Biochemist: The target is the U6 snRNA-associated Sm-like protein LSm3: MADDVDQQQTTNTVEEPLDLIRLSLDERTYVKMRNDRELRGRLHAYDQHLNMILGDVEETIYKSTKQNIPMLFVRGDGIVLVAPPLRVG

The starting nanobody is: QVQLQESGGGLVQAGGSLRLSCTASGRTSSIYEMGWFRQAPGKEREFVATVFLSLDDTDYADSVKGRFTISRDNAKNTVYLQMNSLKPEDTAVYYCAARAPNYDRRSGYIQYWGQGTQVTVSS

Co-folded model of the target and the binder:
Amino acid sequence: MADDVDQQQTTNTVEEPLDLIRLSLDERTYVKMRNDRELRGRLHAYDQHLNMILGDVEETIYKSTKQNIPMLFVRGDGIVLVAPPLRVG
Amino acid sequence: QVQLQESGGGLVQAGGSLRLSCTASGRTSSIYEMGWFRQAPGKEREFVATVFLSLDDTDYADSVKGRFTISRDNAKNTVYLQMNSLKPEDTAVYYCAARAPNYDRRSGYIQYWGQGTQVTVSS
């Protein structure tokens, strides 16, 4: 029963998808958008549709262009993925 | 699949410095964060430092702030941990970790681990 790639890889076993996002509340949260935009900001609020309020946001487009946005409303329908930082989870 | 390879560990005197490297290979384009954990004998693995690969956003454990600096070279899929002012308490196996999206779960992630590199700080 040894070994193999599975032992060097873990996944979060949170029972509900929104529970994972709740762990990110007030934490730096990674958000990947459908249009290859990446956002990193402190998660102030979210709802069941993944609409979010992020603070102190860094936005990167295609991994090169950066913008800093003090507060951003993010529509849930544009989100591909939301994940907590490495420290949490 | 992502593989992580650490290097740069070794033996160093207290007050000295070491620089660890971690290079990611395989399907690395989805990795959004990399960082370091460490595990001393008889202790649980603990967080050390992290950096988001598309952003200059870093974080550190309180025990290493001001002494350790994490940095990245995205062209090489490599992160570095510069460890200064080392103490015997920093002795541990240091593990690189990386996170990528888990598309089977919209809000999930996959975390990859390296095999570890030993850092020993003698007094």

How does it sit?

Structural biologist: All structures and outcomes here are computed rather than measured, so real binding may differ. Numbering runs sequentially along each chain. The binder's CDR1 and CDR2 cover target strands around Y30 and R40, its framework meets target L86 and R87, and CDR3 reaches from target L81 to the N-terminal stretch.

Biochemist: What does S to Y at position 107 do?

Structural biologist: Predicted affinity holds about level, so the start remains the running best. The CDR3 serine only grazes target L20, while tyrosine rests against P17, I21 and L50. Contacts lost elsewhere may offset that.

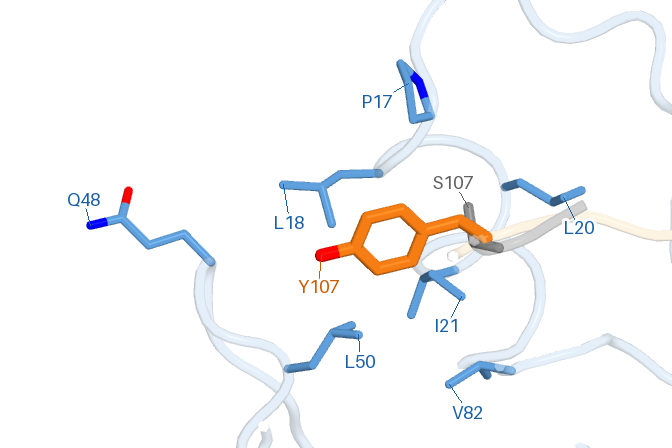
S (gray) to Y (orange) at binder position 107, with target residues including P17, I21 and L50 in blue. Only one of the repeated predictions is pictured each time, with dashes for its possible hydrogen bonds; the text counts only contacts that most of the models share.

Biochemist: And G to L at position 108?

Structural biologist: That is predicted to boost binding and becomes the running best. Glycine hardly reaches the target, whereas leucine lies against its P17 and L20, probably covering a hydrophobic patch.

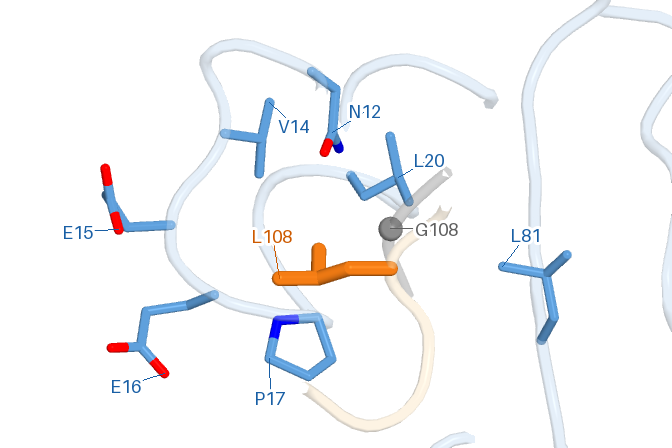
G to L at position 108, with target P17 and L20.

Biochemist: Keeping that, what about Y to M at position 32?

Structural biologist: Predicted affinity falls sharply. The CDR1 tyrosine sits against target Y30 and L81, and with methionine the binder cannot be placed reliably. A flexible chain may be a poor replacement for a flat ring.

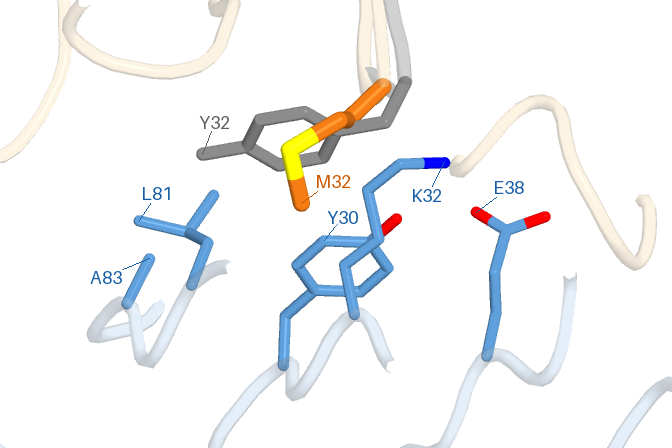
Y to M at position 32, overlaid on the earlier pose, with target Y30 and L81.

Biochemist: S to F at position 29?

Structural biologist: It is predicted to bind far worse. This CDR1 serine merely brushes target K63, and the variant's placement is uncertain, so contacts don't explain the loss.

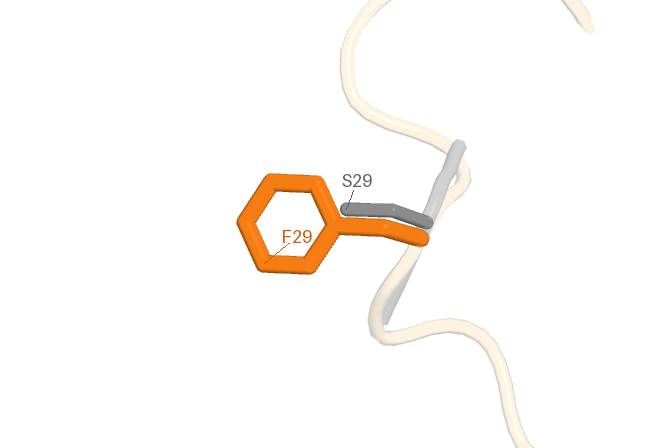
S to F at position 29, overlaid on the earlier pose, with no target residue close enough to draw.

Biochemist: In CDR2, S to G at position 54?

Structural biologist: Predicted affinity falls. Serine hydrogen-bonds to target E38 and touches K63. The variant has no dependable pose, perhaps because glycine removes the hydroxyl and loosens the loop.

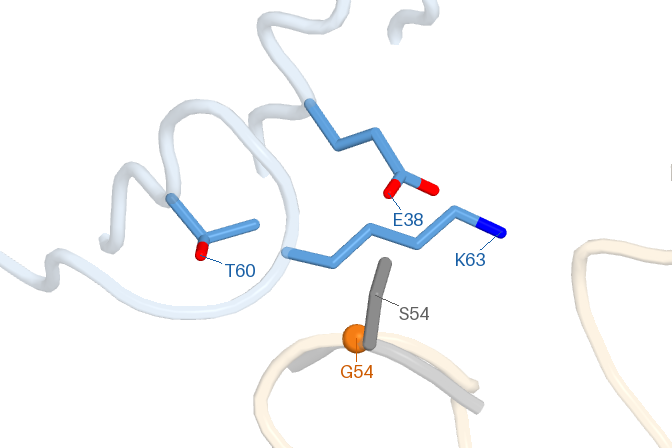
S to G at position 54, overlaid on the earlier pose, with target E38, T60 and K63.

Biochemist: D to W at position 59?

Structural biologist: That is predicted to diminish binding greatly. The aspartate, initially salt-bridged to target R87, only skims it in the running best. Tryptophan leaves the pose unresolved, so blaming bulk or lost charge is tentative.

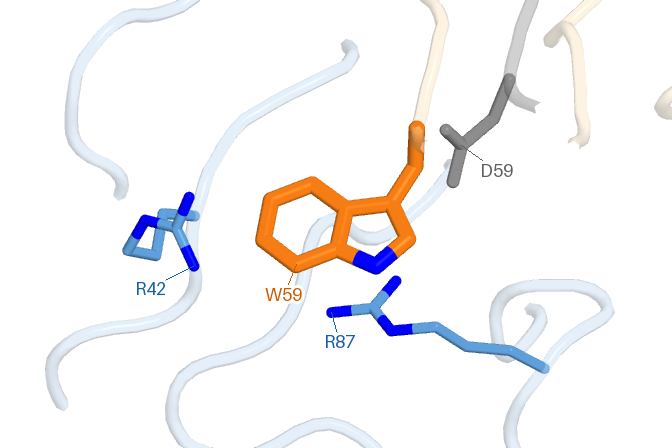
D to W at position 59, with target R42 and R87.

Biochemist: What about S to Y at position 107, now beside binder L108?

Structural biologist: Predicted affinity rises, and the substitution is kept. Serine has no stable contact here. Tyrosine nestles against target P17, L50 and I79, while its backbone hydrogen-bonds to those of V80 and V82. The neighbouring leucine may help seat the loop for this strand-like pairing.

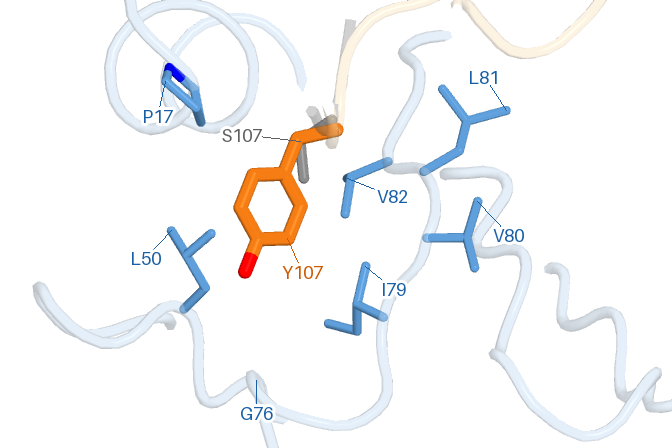
S to Y at position 107, with target P17, L50, I79, V80 and V82.

Biochemist: S to G at position 54 with Y to F at position 109?

Structural biologist: The pair is predicted to bind far worse. Beforehand, the serine bonds to target E38 and the tyrosine contacts L20, A83 and P84. Afterwards, no trustworthy pose emerges. The glycine is unfavorable in an earlier design, but phenylalanine's share is unknown.

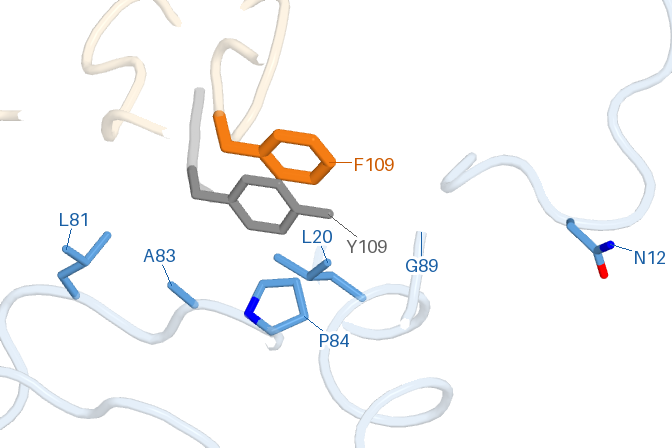
Y to F at position 109, with target L20, A83 and P84.

Biochemist: R to G at position 106?

Structural biologist: Predicted affinity falls steeply. Although near the target's positive R34, arginine hydrogen-bonds to the target backbone at G76, D77 and I79. Glycine just grazes target P17, suggesting those bonds anchor CDR3.

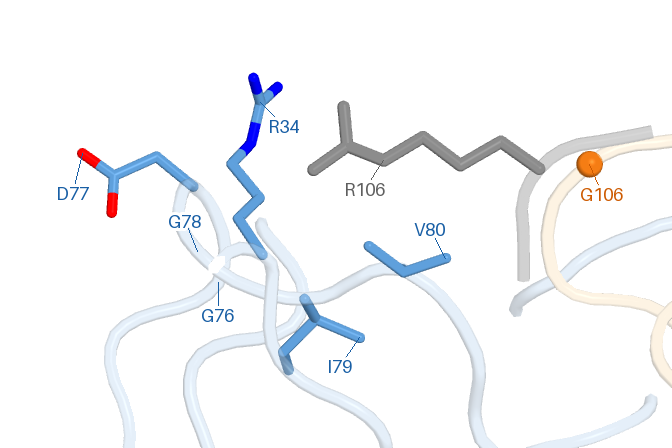
R to G at position 106, with target R34, G76, D77 and I79.

Biochemist: And R to G at position 99?

Structural biologist: This is predicted to diminish binding markedly. Arginine bonds to the backbone of target P84 and leans on L86, which glycine scarcely reaches. Binder F47 and T50 also lose L86, so the disturbance seems to spread.

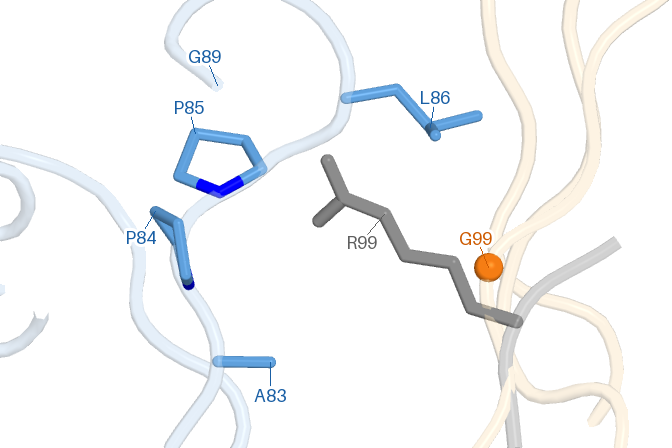
R to G at position 99, with target P84, P85 and L86.

Biochemist: Y to D at position 32?

Structural biologist: It is predicted to bind much worse. The ring against target Y30 and L81 is gone, and the pose becomes uncertain. A small charged group probably suits that largely nonpolar surface poorly.

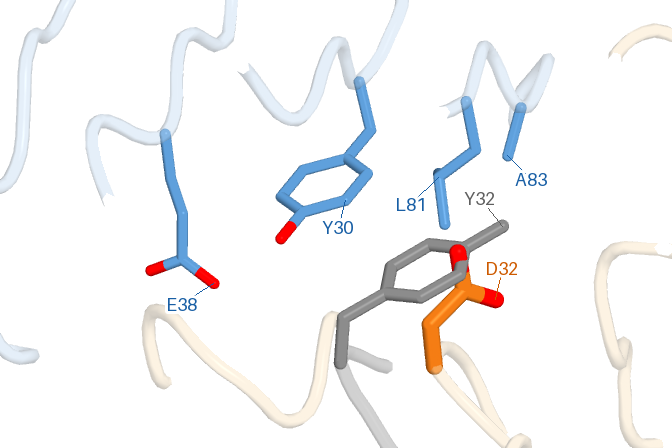
Y to D at position 32, with target Y30, E38 and L81.

Biochemist: Y to F at position 32, R to P at position 105 and R to G at position 106?

Structural biologist: Predicted affinity falls. Phenylalanine keeps target Y30 and L81 and adds A83. However, proline loses the bond to target E15's backbone, glycine loses those to G76, D77 and I79, and binder Y107's backbone pairing goes. These losses plausibly dominate, though the step doesn't separate them.

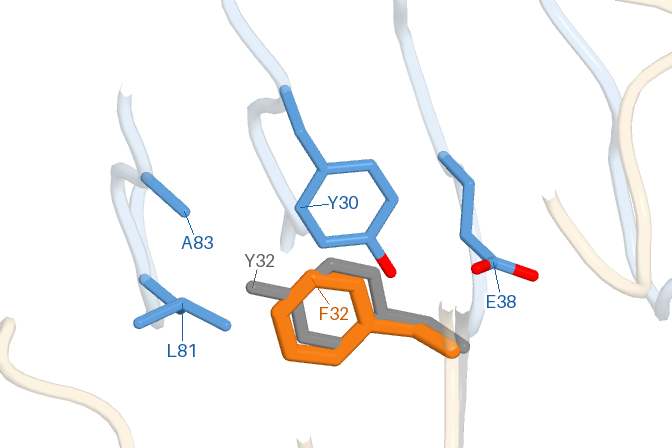
Y to F at position 32, with target Y30, L81 and A83.

Biochemist: Y to F at position 32 with S to R at position 54?

Structural biologist: Together they are predicted to boost binding, and both carry forward. Phenylalanine again adds target A83, while arginine replaces serine's hydrogen bond to target E38 with a salt bridge. Either or both could be responsible.

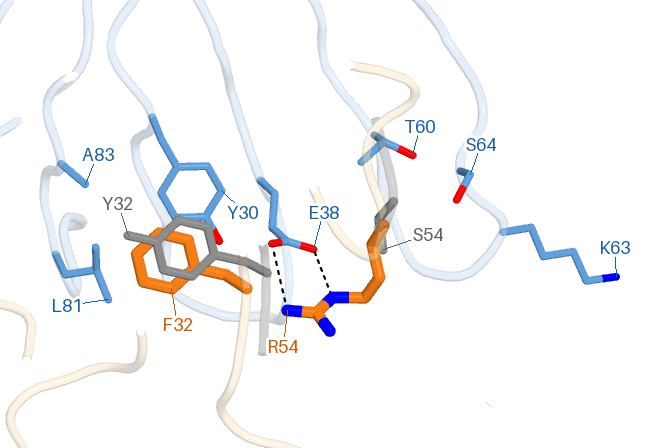
Y to F at position 32 and S to R at position 54, with target Y30, E38 and A83.

Biochemist: E to Y at position 33 with L to G at position 55?

Structural biologist: Predicted affinity falls a long way. Where glutamate only brushes target L86, tyrosine contacts P85 and L86 and hydrogen-bonds to R40. But glycine gives up leucine's contacts with target Y30, E58 and T60, which may outweigh those gains.

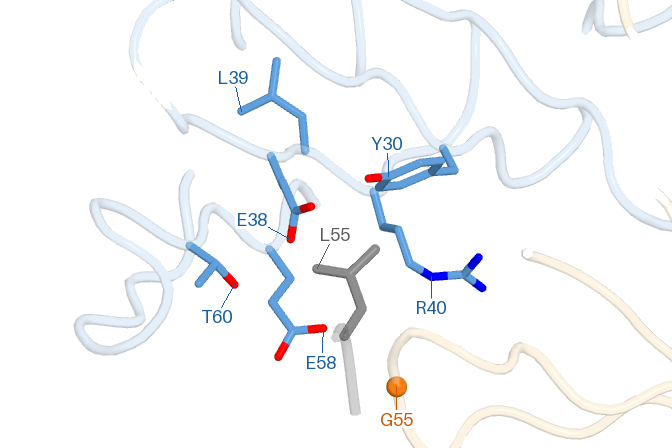
L to G at position 55, with target Y30, E58 and T60.

Biochemist: R to W at position 99?

Structural biologist: It is predicted to bind far worse. Arginine's hold on target P84 and L86 gives way to an uncertain pose. Since glycine also fares badly, the site seems to favor a long, flexible hydrogen-bond donor.

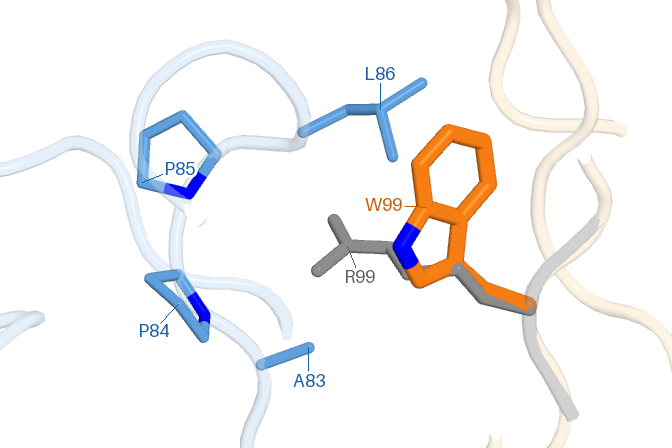
R to W at position 99, overlaid on the earlier pose, with target P84 and L86.

Biochemist: L to D at position 55, D to G at position 56 and P to E at position 101?

Structural biologist: Predicted affinity rises, making this the running best. Binder D55 trades leucine's packing for salt bridges to target R40 and K66 and a hydrogen bond to T60. Glycine gives up a backbone hydrogen bond to target E58 but removes a negative charge beside it. Glutamate keeps proline's contact with target L81, adds V80 and forms a salt bridge with K32. Better charge matching is a likely reason, though no substitution earns individual credit.

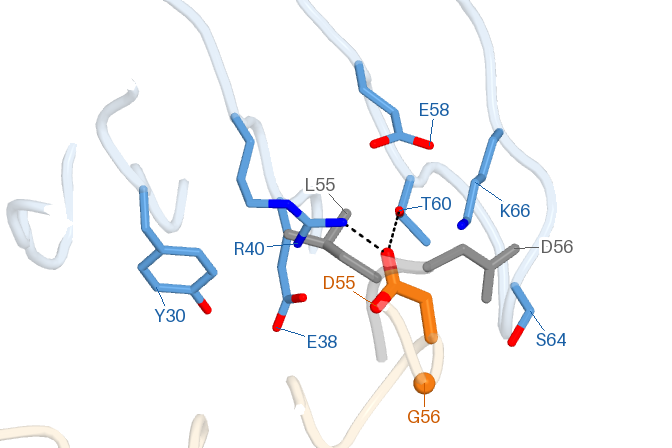
L to D at position 55 and D to G at position 56, with target R40, E58, T60 and K66.

Biochemist: T to V at position 50 with Q to G at position 111?

Structural biologist: That is predicted to diminish binding severely. Valine touches target L86 as threonine does, but glycine loses glutamine's backbone pairing with target T11, possibly through added flexibility. Binder R54 also loses target D36 and T60. Neither substitution is isolated.

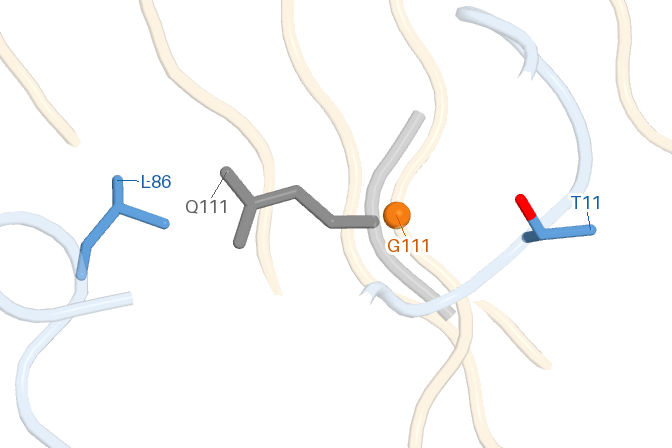
Q to G at position 111, with target T11 and L86.

Biochemist: F to Y at position 52 with Y to P at position 107?

Structural biologist: Predicted affinity falls sharply. Either ring at 52 meets target Y30 and R40, whereas proline retains none of tyrosine's steady contacts, including the pairing with target V80 and V82. Lacking both an aromatic ring and a backbone NH, it is the likelier cause.

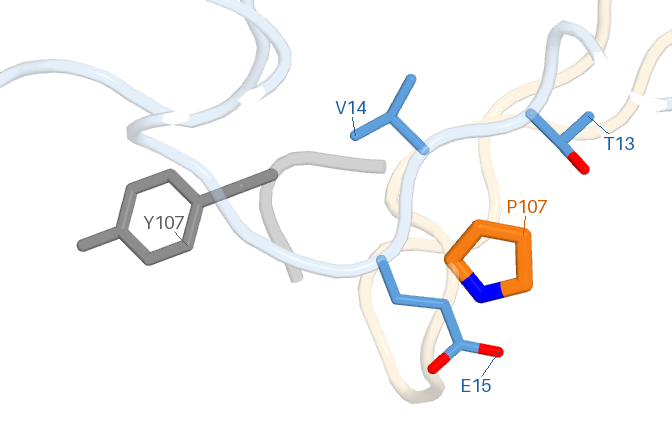
Y to P at position 107, the old binder overlaid on the new pose, with target T13, V14 and E15.

Biochemist: Which design is best overall?

Structural biologist: The one carrying F32, R54, D55, G56, E101, Y107 and L108. It has a confidently modelled interface and is predicted to bind far better than the start.

Its sequence is: QVQLQESGGGLVQAGGSLRLSCTASGRTSSIFEMGWFRQAPGKEREFVATVFLRDGDTDYADSVKGRFTISRDNAKNTVYLQMNSLKPEDTAVYYCAARAENYDRRYLYIQYWGQGTQVTVSS

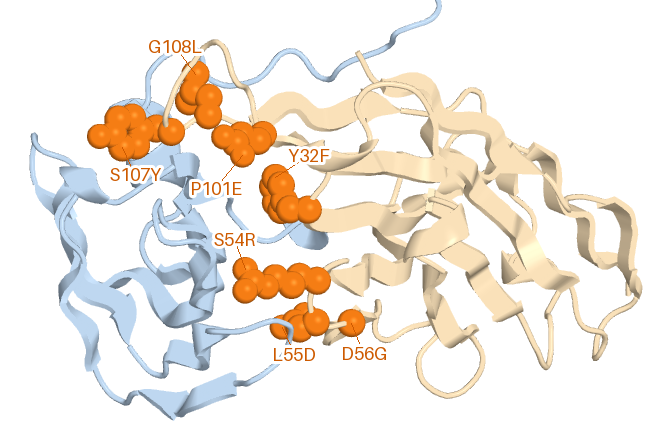
The final complex, target pale blue and binder pale orange, with side chains that differ from the start as orange spheres.

Biochemist: So what does this target want?

Structural biologist: The predictions favor an aromatic ring at binder position 32 against target Y30 and L81, and tyrosine at 107 with leucine at 108 around target P17. They favor arginines at 99 and 106 that bond to the target's backbone. As a set, matched charges also fare well: binder R54 by target D36 and E38, binder D55 by target R40 and K66, binder E101 by target K32, and no acid at 56 beside target E58.

They disfavor losing the ring at 32, bulky aromatics at 29, 59 or 99, and glycine at 54, 99 or 106. Less certainly, they argue against glycine at 55 or 111 and proline at 107.